The target is thioredoxin from Aliicoccus persicus.

Target sequence: MRNELSTTEVSSIIQSKSRVIIFGFAPICMTCEISHRMLKIVQETLKFKFYSIDLNYHQEWVQQEQLMSVPVLLLIEDGKIIDRIYAFRDVSYLFEKLENFTVDEQN

Starting binder sequence: SDLLEAFLELEANASDREIAIYIAAEFYQVLRRKGYREMAQELYDYYTKDPETREMFERFLREIA

Structure prediction before any mutation:
Amino acid sequence: MRNELSTTEVSSIIQSKSRVIIFGFAPICMTCEISHRMLKIVQETLKFKFYSIDLNYHQEWVQQEQLMSVPVLLLIEDGKIIDRIYAFRDVSYLFEKLENFTVDEQN
Amino acid sequence: SDLLEAFLELEANASDREIAIYIAAEFYQVLRRKGYREMAQELYDYYTKDPETREMFERFLREIA
Repeated sequence: MRNELSTTEVSSIIQSKSRVIIFGFAPICMTCEISHRMLKIVQETLKFKFYSIDLNYHQEWVQQEQLMSVPVLLLIEDGKIIDRIYAFRDVSYLFEKLENFTVDEQN
Repeated sequence: SDLLEAFLELEANASDREIAIYIAAEFYQVLRRKGYREMAQELYDYYTKDPETREMFERFLREIA
């Protein structure tokens, strides 16, 4: 996402529905690009939506939510971060985490 | 397909095509286990059409198993 989201826009996304998925990245981040592509691959099977946010523009939120590094995948339920995934170790791990999170949403 | 497009984008961004093939082998196993047979077959066919790619893909499948 090339346009930067304001703090208000991020808050609106977090509150937009009961389950929200956010991919947190920074520019000039080699592991972020690979992780994003793995997320896109899983998305084609599970058909979920996610938002990409450049965390450099949200340092206060990063501190408040204790986001330790990039890339990070944030699973948000009812306006609260319930899981912070930093290890995109393999696509099987990512698939199972997202399957569990999105299956309940489809029900 | 949208899945193959996602893998083509991964290949374009990977510094080593072997990384993309390894991820494809892992995802093939996930698709098989979860019952996505048509998607699994599509991925398998794509990565086994070329003999050199096939050798790598099938080697990785054995290593993952």

Nothing here was measured in the laboratory: every structure and every effect on binding is a model's prediction.

The first candidate carries V30T. Val30, in the binder's second helix, rests against the target's Ser92 and Phe95. The modeled complex suggests that V30T loosens binding versus the incumbent, the best design so far, which for now is the starting binder. Threonine keeps both contacts, but it trades a methyl group for a hydroxyl, probably a poorer neighbor for the phenylalanine ring.

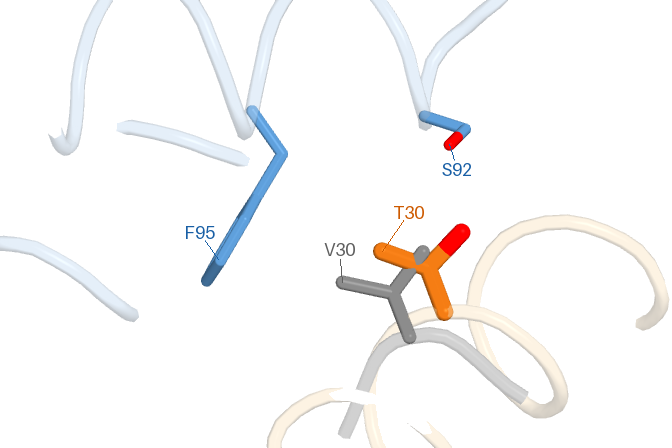
V30T beside the target's Ser92 and Phe95, with the old side chain in gray, the new one in orange and target residues in blue. These views use one predicted model apiece and draw its polar contacts as dashes; the text follows the consensus of the predictions, so the two can differ.

Next comes L3M/R33E. Leu3, in the first helix, grazes the target's Ile41 and Glu44, while Arg33, in the second, forms a salt bridge with its Glu96. With L3M/R33E in place, the target is predicted to be engaged less well than by the incumbent. Met3 only brushes the target's Glu44 and Thr45, and Glu33 finds no steady partner. Putting a negative charge near Glu96 may be the cost, though the two mutations cannot be judged separately.

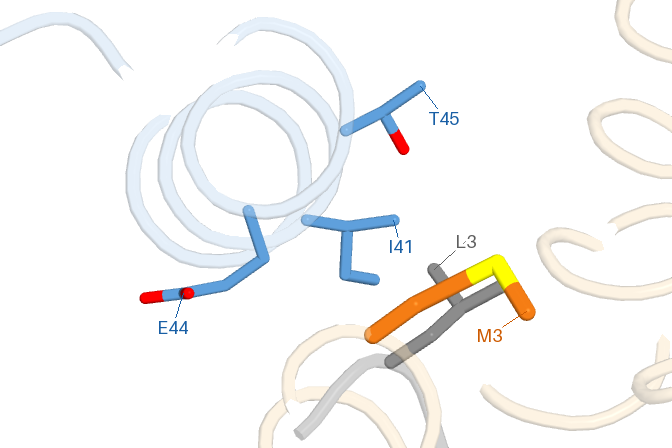
L3M, shown with the target's Ile41, Glu44 and Thr45.

Y36H alters the loop after the binder's second helix, where Tyr36 lies against the target's Thr45. The computed binding outcome, with the incumbent as the point of comparison, is a loss. Histidine still reaches Thr45, while the binder's Glu9 stops packing against the target's Arg37. The more polar ring may suit this spot less well, but the contacts offer no clear explanation.

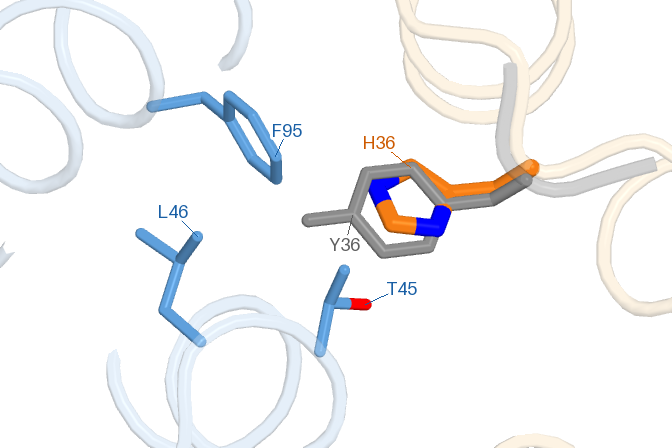
Y36H, shown with the target's Thr45, Leu46 and Phe95.

Consider A6N, which replaces a first-helix alanine that sits on the target's Ile41. Relative to the incumbent, predicted affinity is neither appreciably raised nor lowered. Asn6 hydrogen-bonds to the target's Arg37 and packs against Arg37, Lys40 and Ile41, while the binder's Leu10 loses touch with Ile41. The added contacts may merely repay the cost of taking an amide out of water. The incumbent stays.

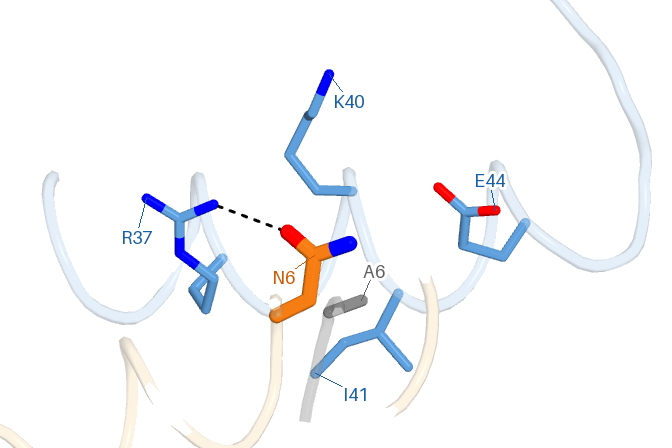
A6N, shown with the target's Arg37, Lys40, Ile41 and Glu44.

F27W changes a second-helix residue that nestles among the target's Ile41, Val42, Val91 and Phe95. Due to this mutation, the modeled interaction is undermined. The candidate cannot be placed on the target with confidence, so its contacts are unknown. Plausibly, this hydrophobic hollow accommodates a phenyl ring but not the larger indole.

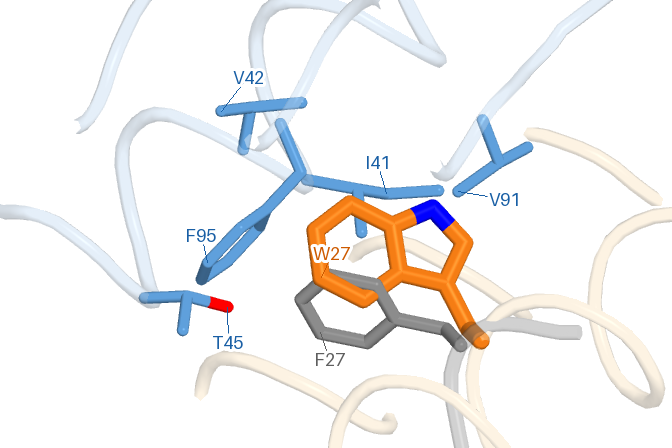
F27W, shown with the target's Ile41, Val42, Thr45, Val91 and Phe95.

Further along that helix, L31Q replaces a leucine that only skims the target's Thr45. Against the target, L31Q makes for a worse binder in the prediction. Again no reliable bound arrangement emerges. So light a contact hardly explains the result; the leucine may instead help hold the binder's own helices together, a job less suited to polar glutamine.

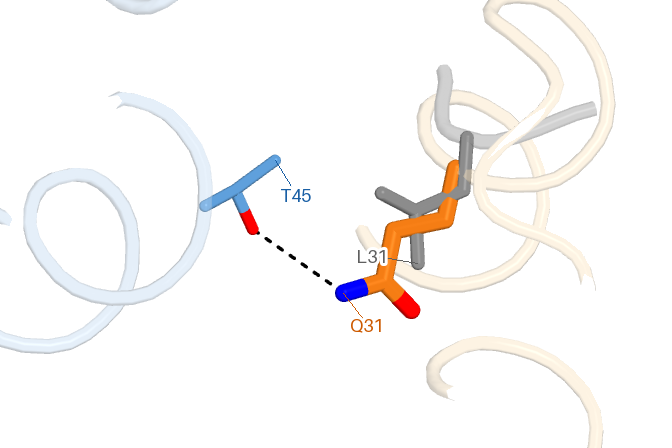
L31Q, shown with the target's Thr45.

E9D/R33T changes two charged residues. Glu9, in the first helix, packs against the target's Arg37 and forms a salt bridge with it, and Arg33 pairs with the target's Glu96. The modeled complex suggests that E9D/R33T leaves binding about where the incumbent has it. Asp9 preserves its salt bridge, whereas Thr33 makes no lasting contact. The binder's Asn13 gains a hydrogen bond to Arg37, and its Leu31 settles onto the target's Thr45. The bridge to Glu96 thus seems dispensable, at least with these compensations. Neither mutation is kept.

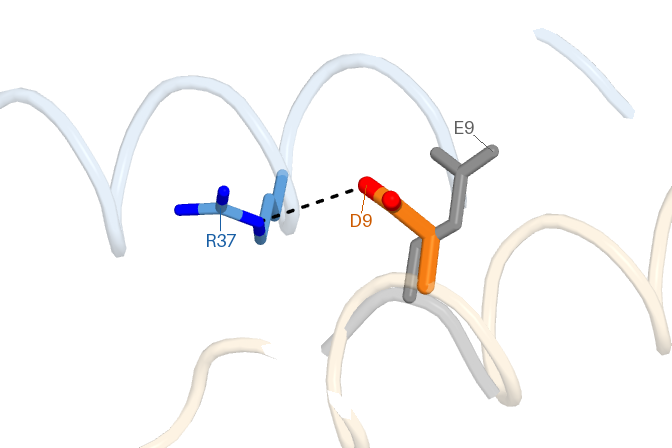
E9D, shown with the target's Arg37.

F7M/N13Q lies within the first helix, where Phe7 leans on the target's Ile41 and Asn13 lightly touches its Glu33 and Arg37. With both mutations in place, the target is predicted to be engaged far worse than by the incumbent. The model gives no trustworthy pose. Swapping a rigid ring for flexible methionine could loosen the hydrophobic packing, but the longer glutamine may also contribute.

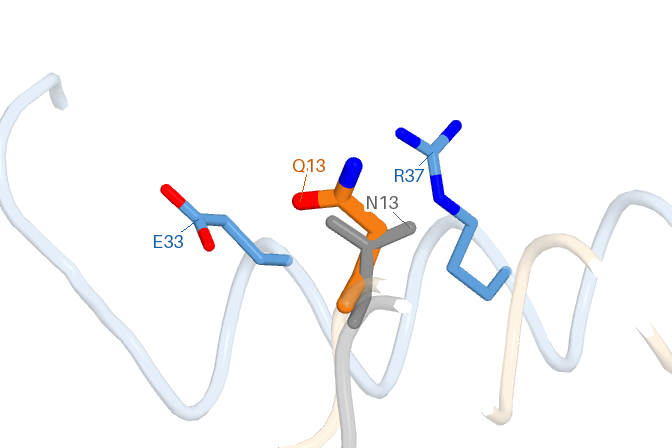
N13Q, shown with the target's Glu33 and Arg37.

N13A/A14S changes the same asparagine, at the fringe of the target's Glu33 and Arg37, along with Ala14, which has no steady target contact. The predicted binding outcome against the incumbent is a gain. Ala13 packs on the target's Glu33, and Ser14 just reaches its Ile34. Alanine is small and favors a helix more than asparagine does, which may let this end of the helix sit closer, though the credit belongs to the pair. This candidate becomes the incumbent.

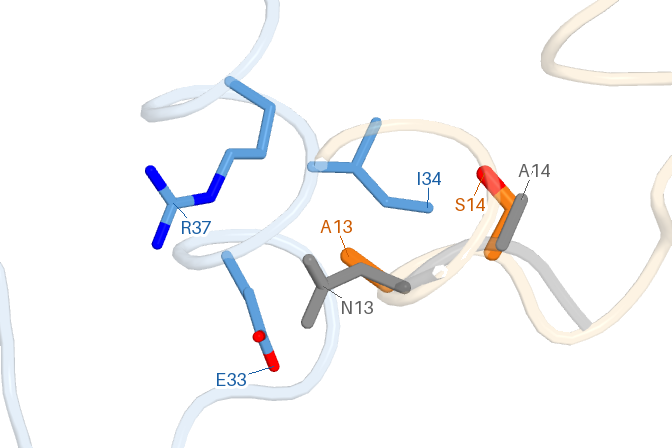
N13A/A14S, shown with the target's Glu33, Ile34 and Arg37.

Consider V30T on this new background, where Val30 still lies against the target's Ser92 and Phe95. Relative to the incumbent, computed affinity is lowered. Thr30 keeps both contacts and hydrogen-bonds to Ser92, as does the binder's Glu26, but Arg33 gives up its own bond to that serine. The binder's Glu26 and Phe27 also slip off the target's Val91 and Val42, respectively. New hydrogen bonds apparently do not make up for a less hydrophobic fit.

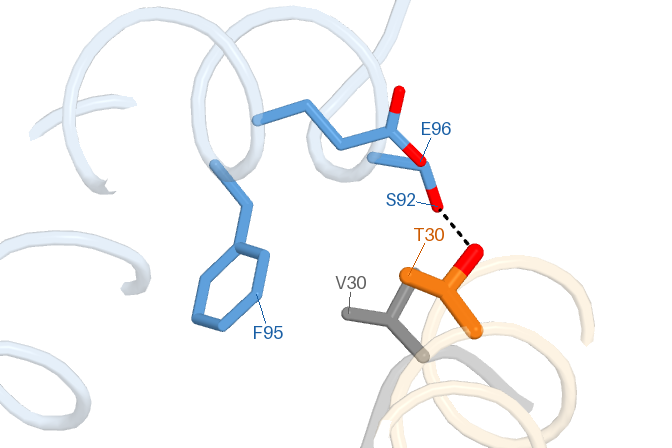
V30T, shown with the target's Ser92, Phe95 and Glu96.

A6F returns to the alanine resting on the target's Ile41. Due to A6F, the predicted interaction is severely undermined. Phe6 touches the target's Lys40, Ile41 and Glu44, while the binder's Leu10 parts from Ile41. That contact also vanished with the tolerated Asn6, so it is unlikely to be the whole story. More likely, a bulky ring props the helices apart where a modest side chain fits.

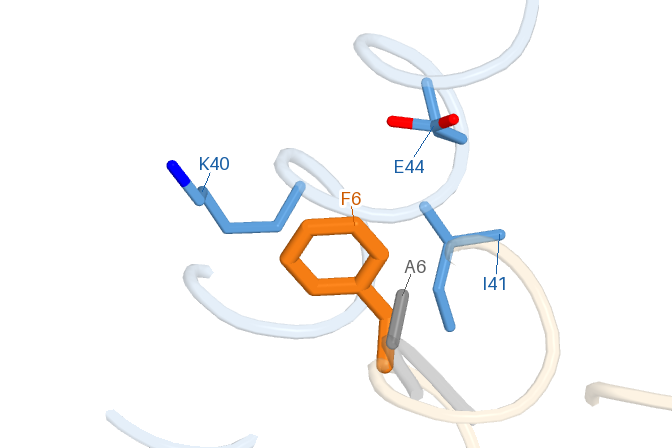
A6F, shown with the target's Lys40, Ile41 and Glu44.

E9I replaces the glutamate that both packs against and pairs with the target's Arg37. Against the target, it is expected to make for a worse binder than the incumbent. Isoleucine retains the packing but cannot form the salt bridge. Since the candidate with Asp9 kept the bridge and held its ground, the negative charge seems to matter more than side-chain length.

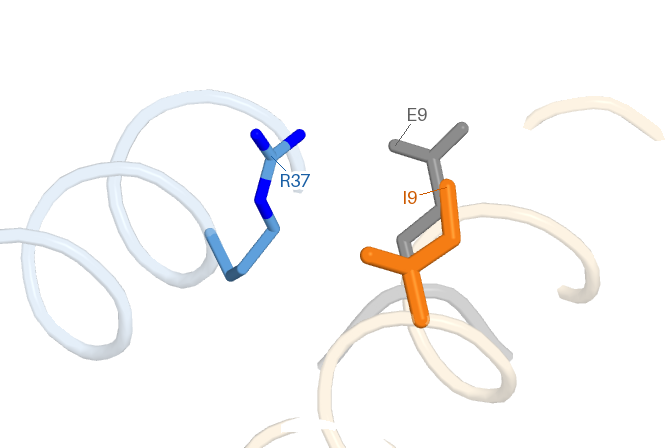
E9I, shown with the target's Arg37.

Y36L/M39Q changes the loop tyrosine and a methionine in the binder's third helix, both of which lie against the target's Thr45. The modeled complex suggests that the pair does not noticeably change binding versus the incumbent. Leu36 merely brushes Thr45, and Gln39 grazes both it and the target's Glu44. The binder also loses Phe27's contact with the target's Val42 and Lys34's salt bridge to its Glu96. The contacts do not explain why this is tolerated when His36 was not, and the incumbent stays.

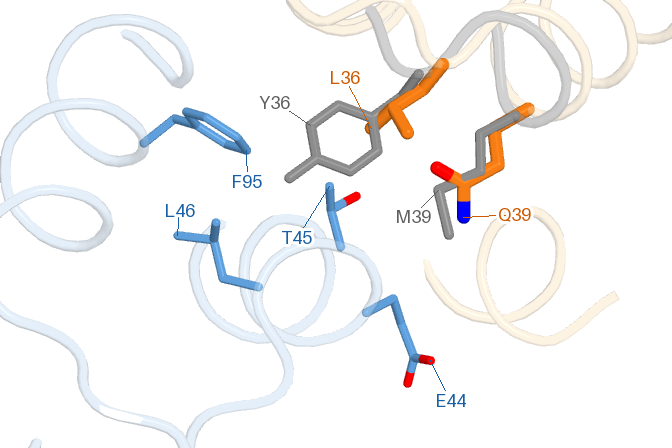
Y36L/M39Q, shown with the target's Glu44, Thr45, Leu46 and Phe95.

D2G sits at the start of the first helix, where Asp2 presses against the target's Glu44, another negative residue. With D2G in place, the model has the target engaged better than by the incumbent. Gly2 scarcely meets Glu44, and the binder's Tyr36 gains contact with the target's Phe95. Removing the side chain probably relieves repulsion between like charges. D2G joins N13A/A14S in the new incumbent.

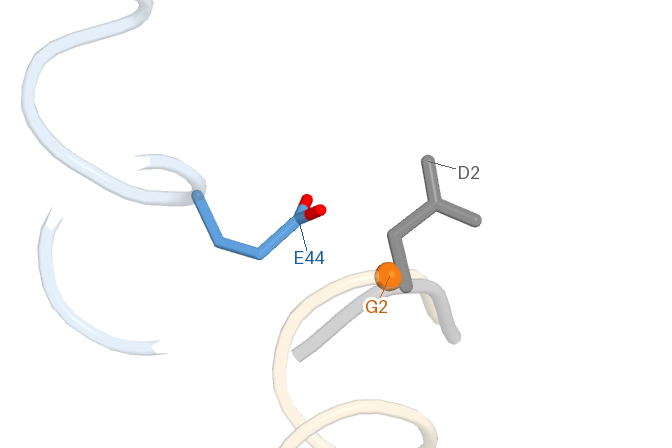
D2G, shown with the target's Glu44.

L10W/V30R alters both of the first two helices. Leu10 packs against the target's Ile34, Arg37 and Ile41, and Val30 against its Ser92 and Phe95. The computed binding outcome, compared with the incumbent, is a large loss. Trp10 contacts the target's Arg37, Met38 and Ile41, while Arg30 keeps valine's partners and adds a salt bridge to Glu96. However, the binder's Glu9 loses its bridge to Arg37, Ala13 leaves the target's Glu33, and Ile23 leaves Met38. The larger side chains seem to shift the interface, and either could be responsible.

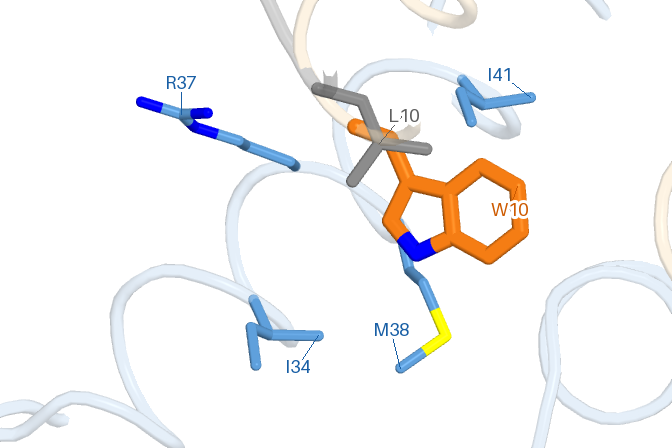
L10W, shown with the target's Ile34, Arg37, Met38 and Ile41.

Consider I19F, early in the second helix, where Ile19 has no steady contact with the target. Relative to the incumbent, predicted affinity is raised. Phe19 reaches the target's Ile34 and Arg89. The binder's Ser14 now packs on Ile34 and its Leu10 on the target's Met38, although Ala13 lets go of Glu33. The ring probably fills space that isoleucine left open, extending the hydrophobic interface. The mutation is kept.

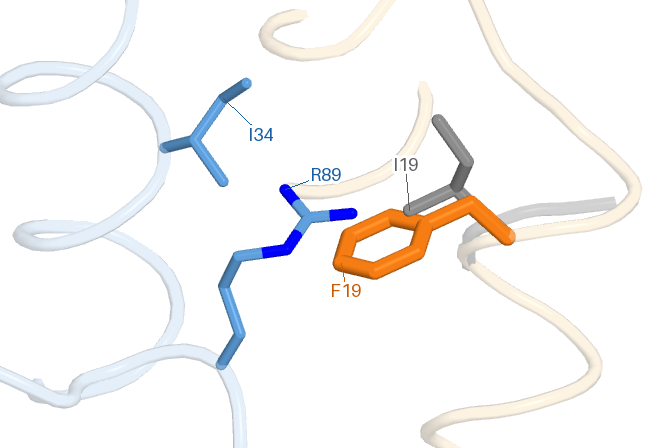
I19F, shown with the target's Ile34 and Arg89.

The best design overall carries D2G/N13A/A14S/I19F. It is predicted to bind far better than the starting binder, and its interface is modeled with confidence.

Final binder sequence: SGLLEAFLELEAASSDREFAIYIAAEFYQVLRRKGYREMAQELYDYYTKDPETREMFERFLREIA

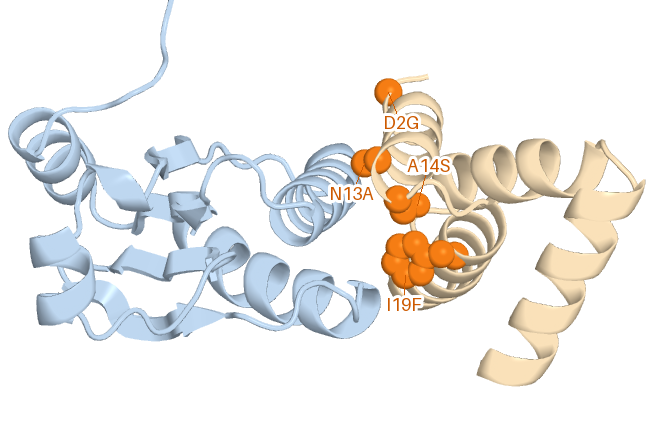
The final complex, with the target in pale blue, the binder in pale orange and side chains that differ from the start as orange spheres.

The predictions favor a binder that closely covers the target's hydrophobic patch of Ile34, Met38, Ile41, Val42, Val91 and Phe95. On the binder, that means phenylalanine at position 27, nonpolar valine at 30, leucine at 31, a small or modest side chain at 6, and an aromatic ring at 19 to reach the target's Ile34 and Arg89. Phe7, Leu10 and Ile23 complete this surface, though none was changed on its own.

Around the rim, the predictions favor an acidic residue at binder position 9 to meet the target's Arg37, glycine in place of the acid at 2, and the small Ala13/Ser14 pair. The binder's Arg33 and Lys34 complement the target's Glu96 and Glu99, although Arg33 appears replaceable. Its Tyr36 and Met39 cover the target's Thr45 and can give way together to leucine and glutamine, while histidine at 36 is disfavored. The things to avoid are extra bulk where the fit is already close, as at binder positions 6 and 27, polar substitutes at 30 and 31, and negative charge facing the target's Glu44.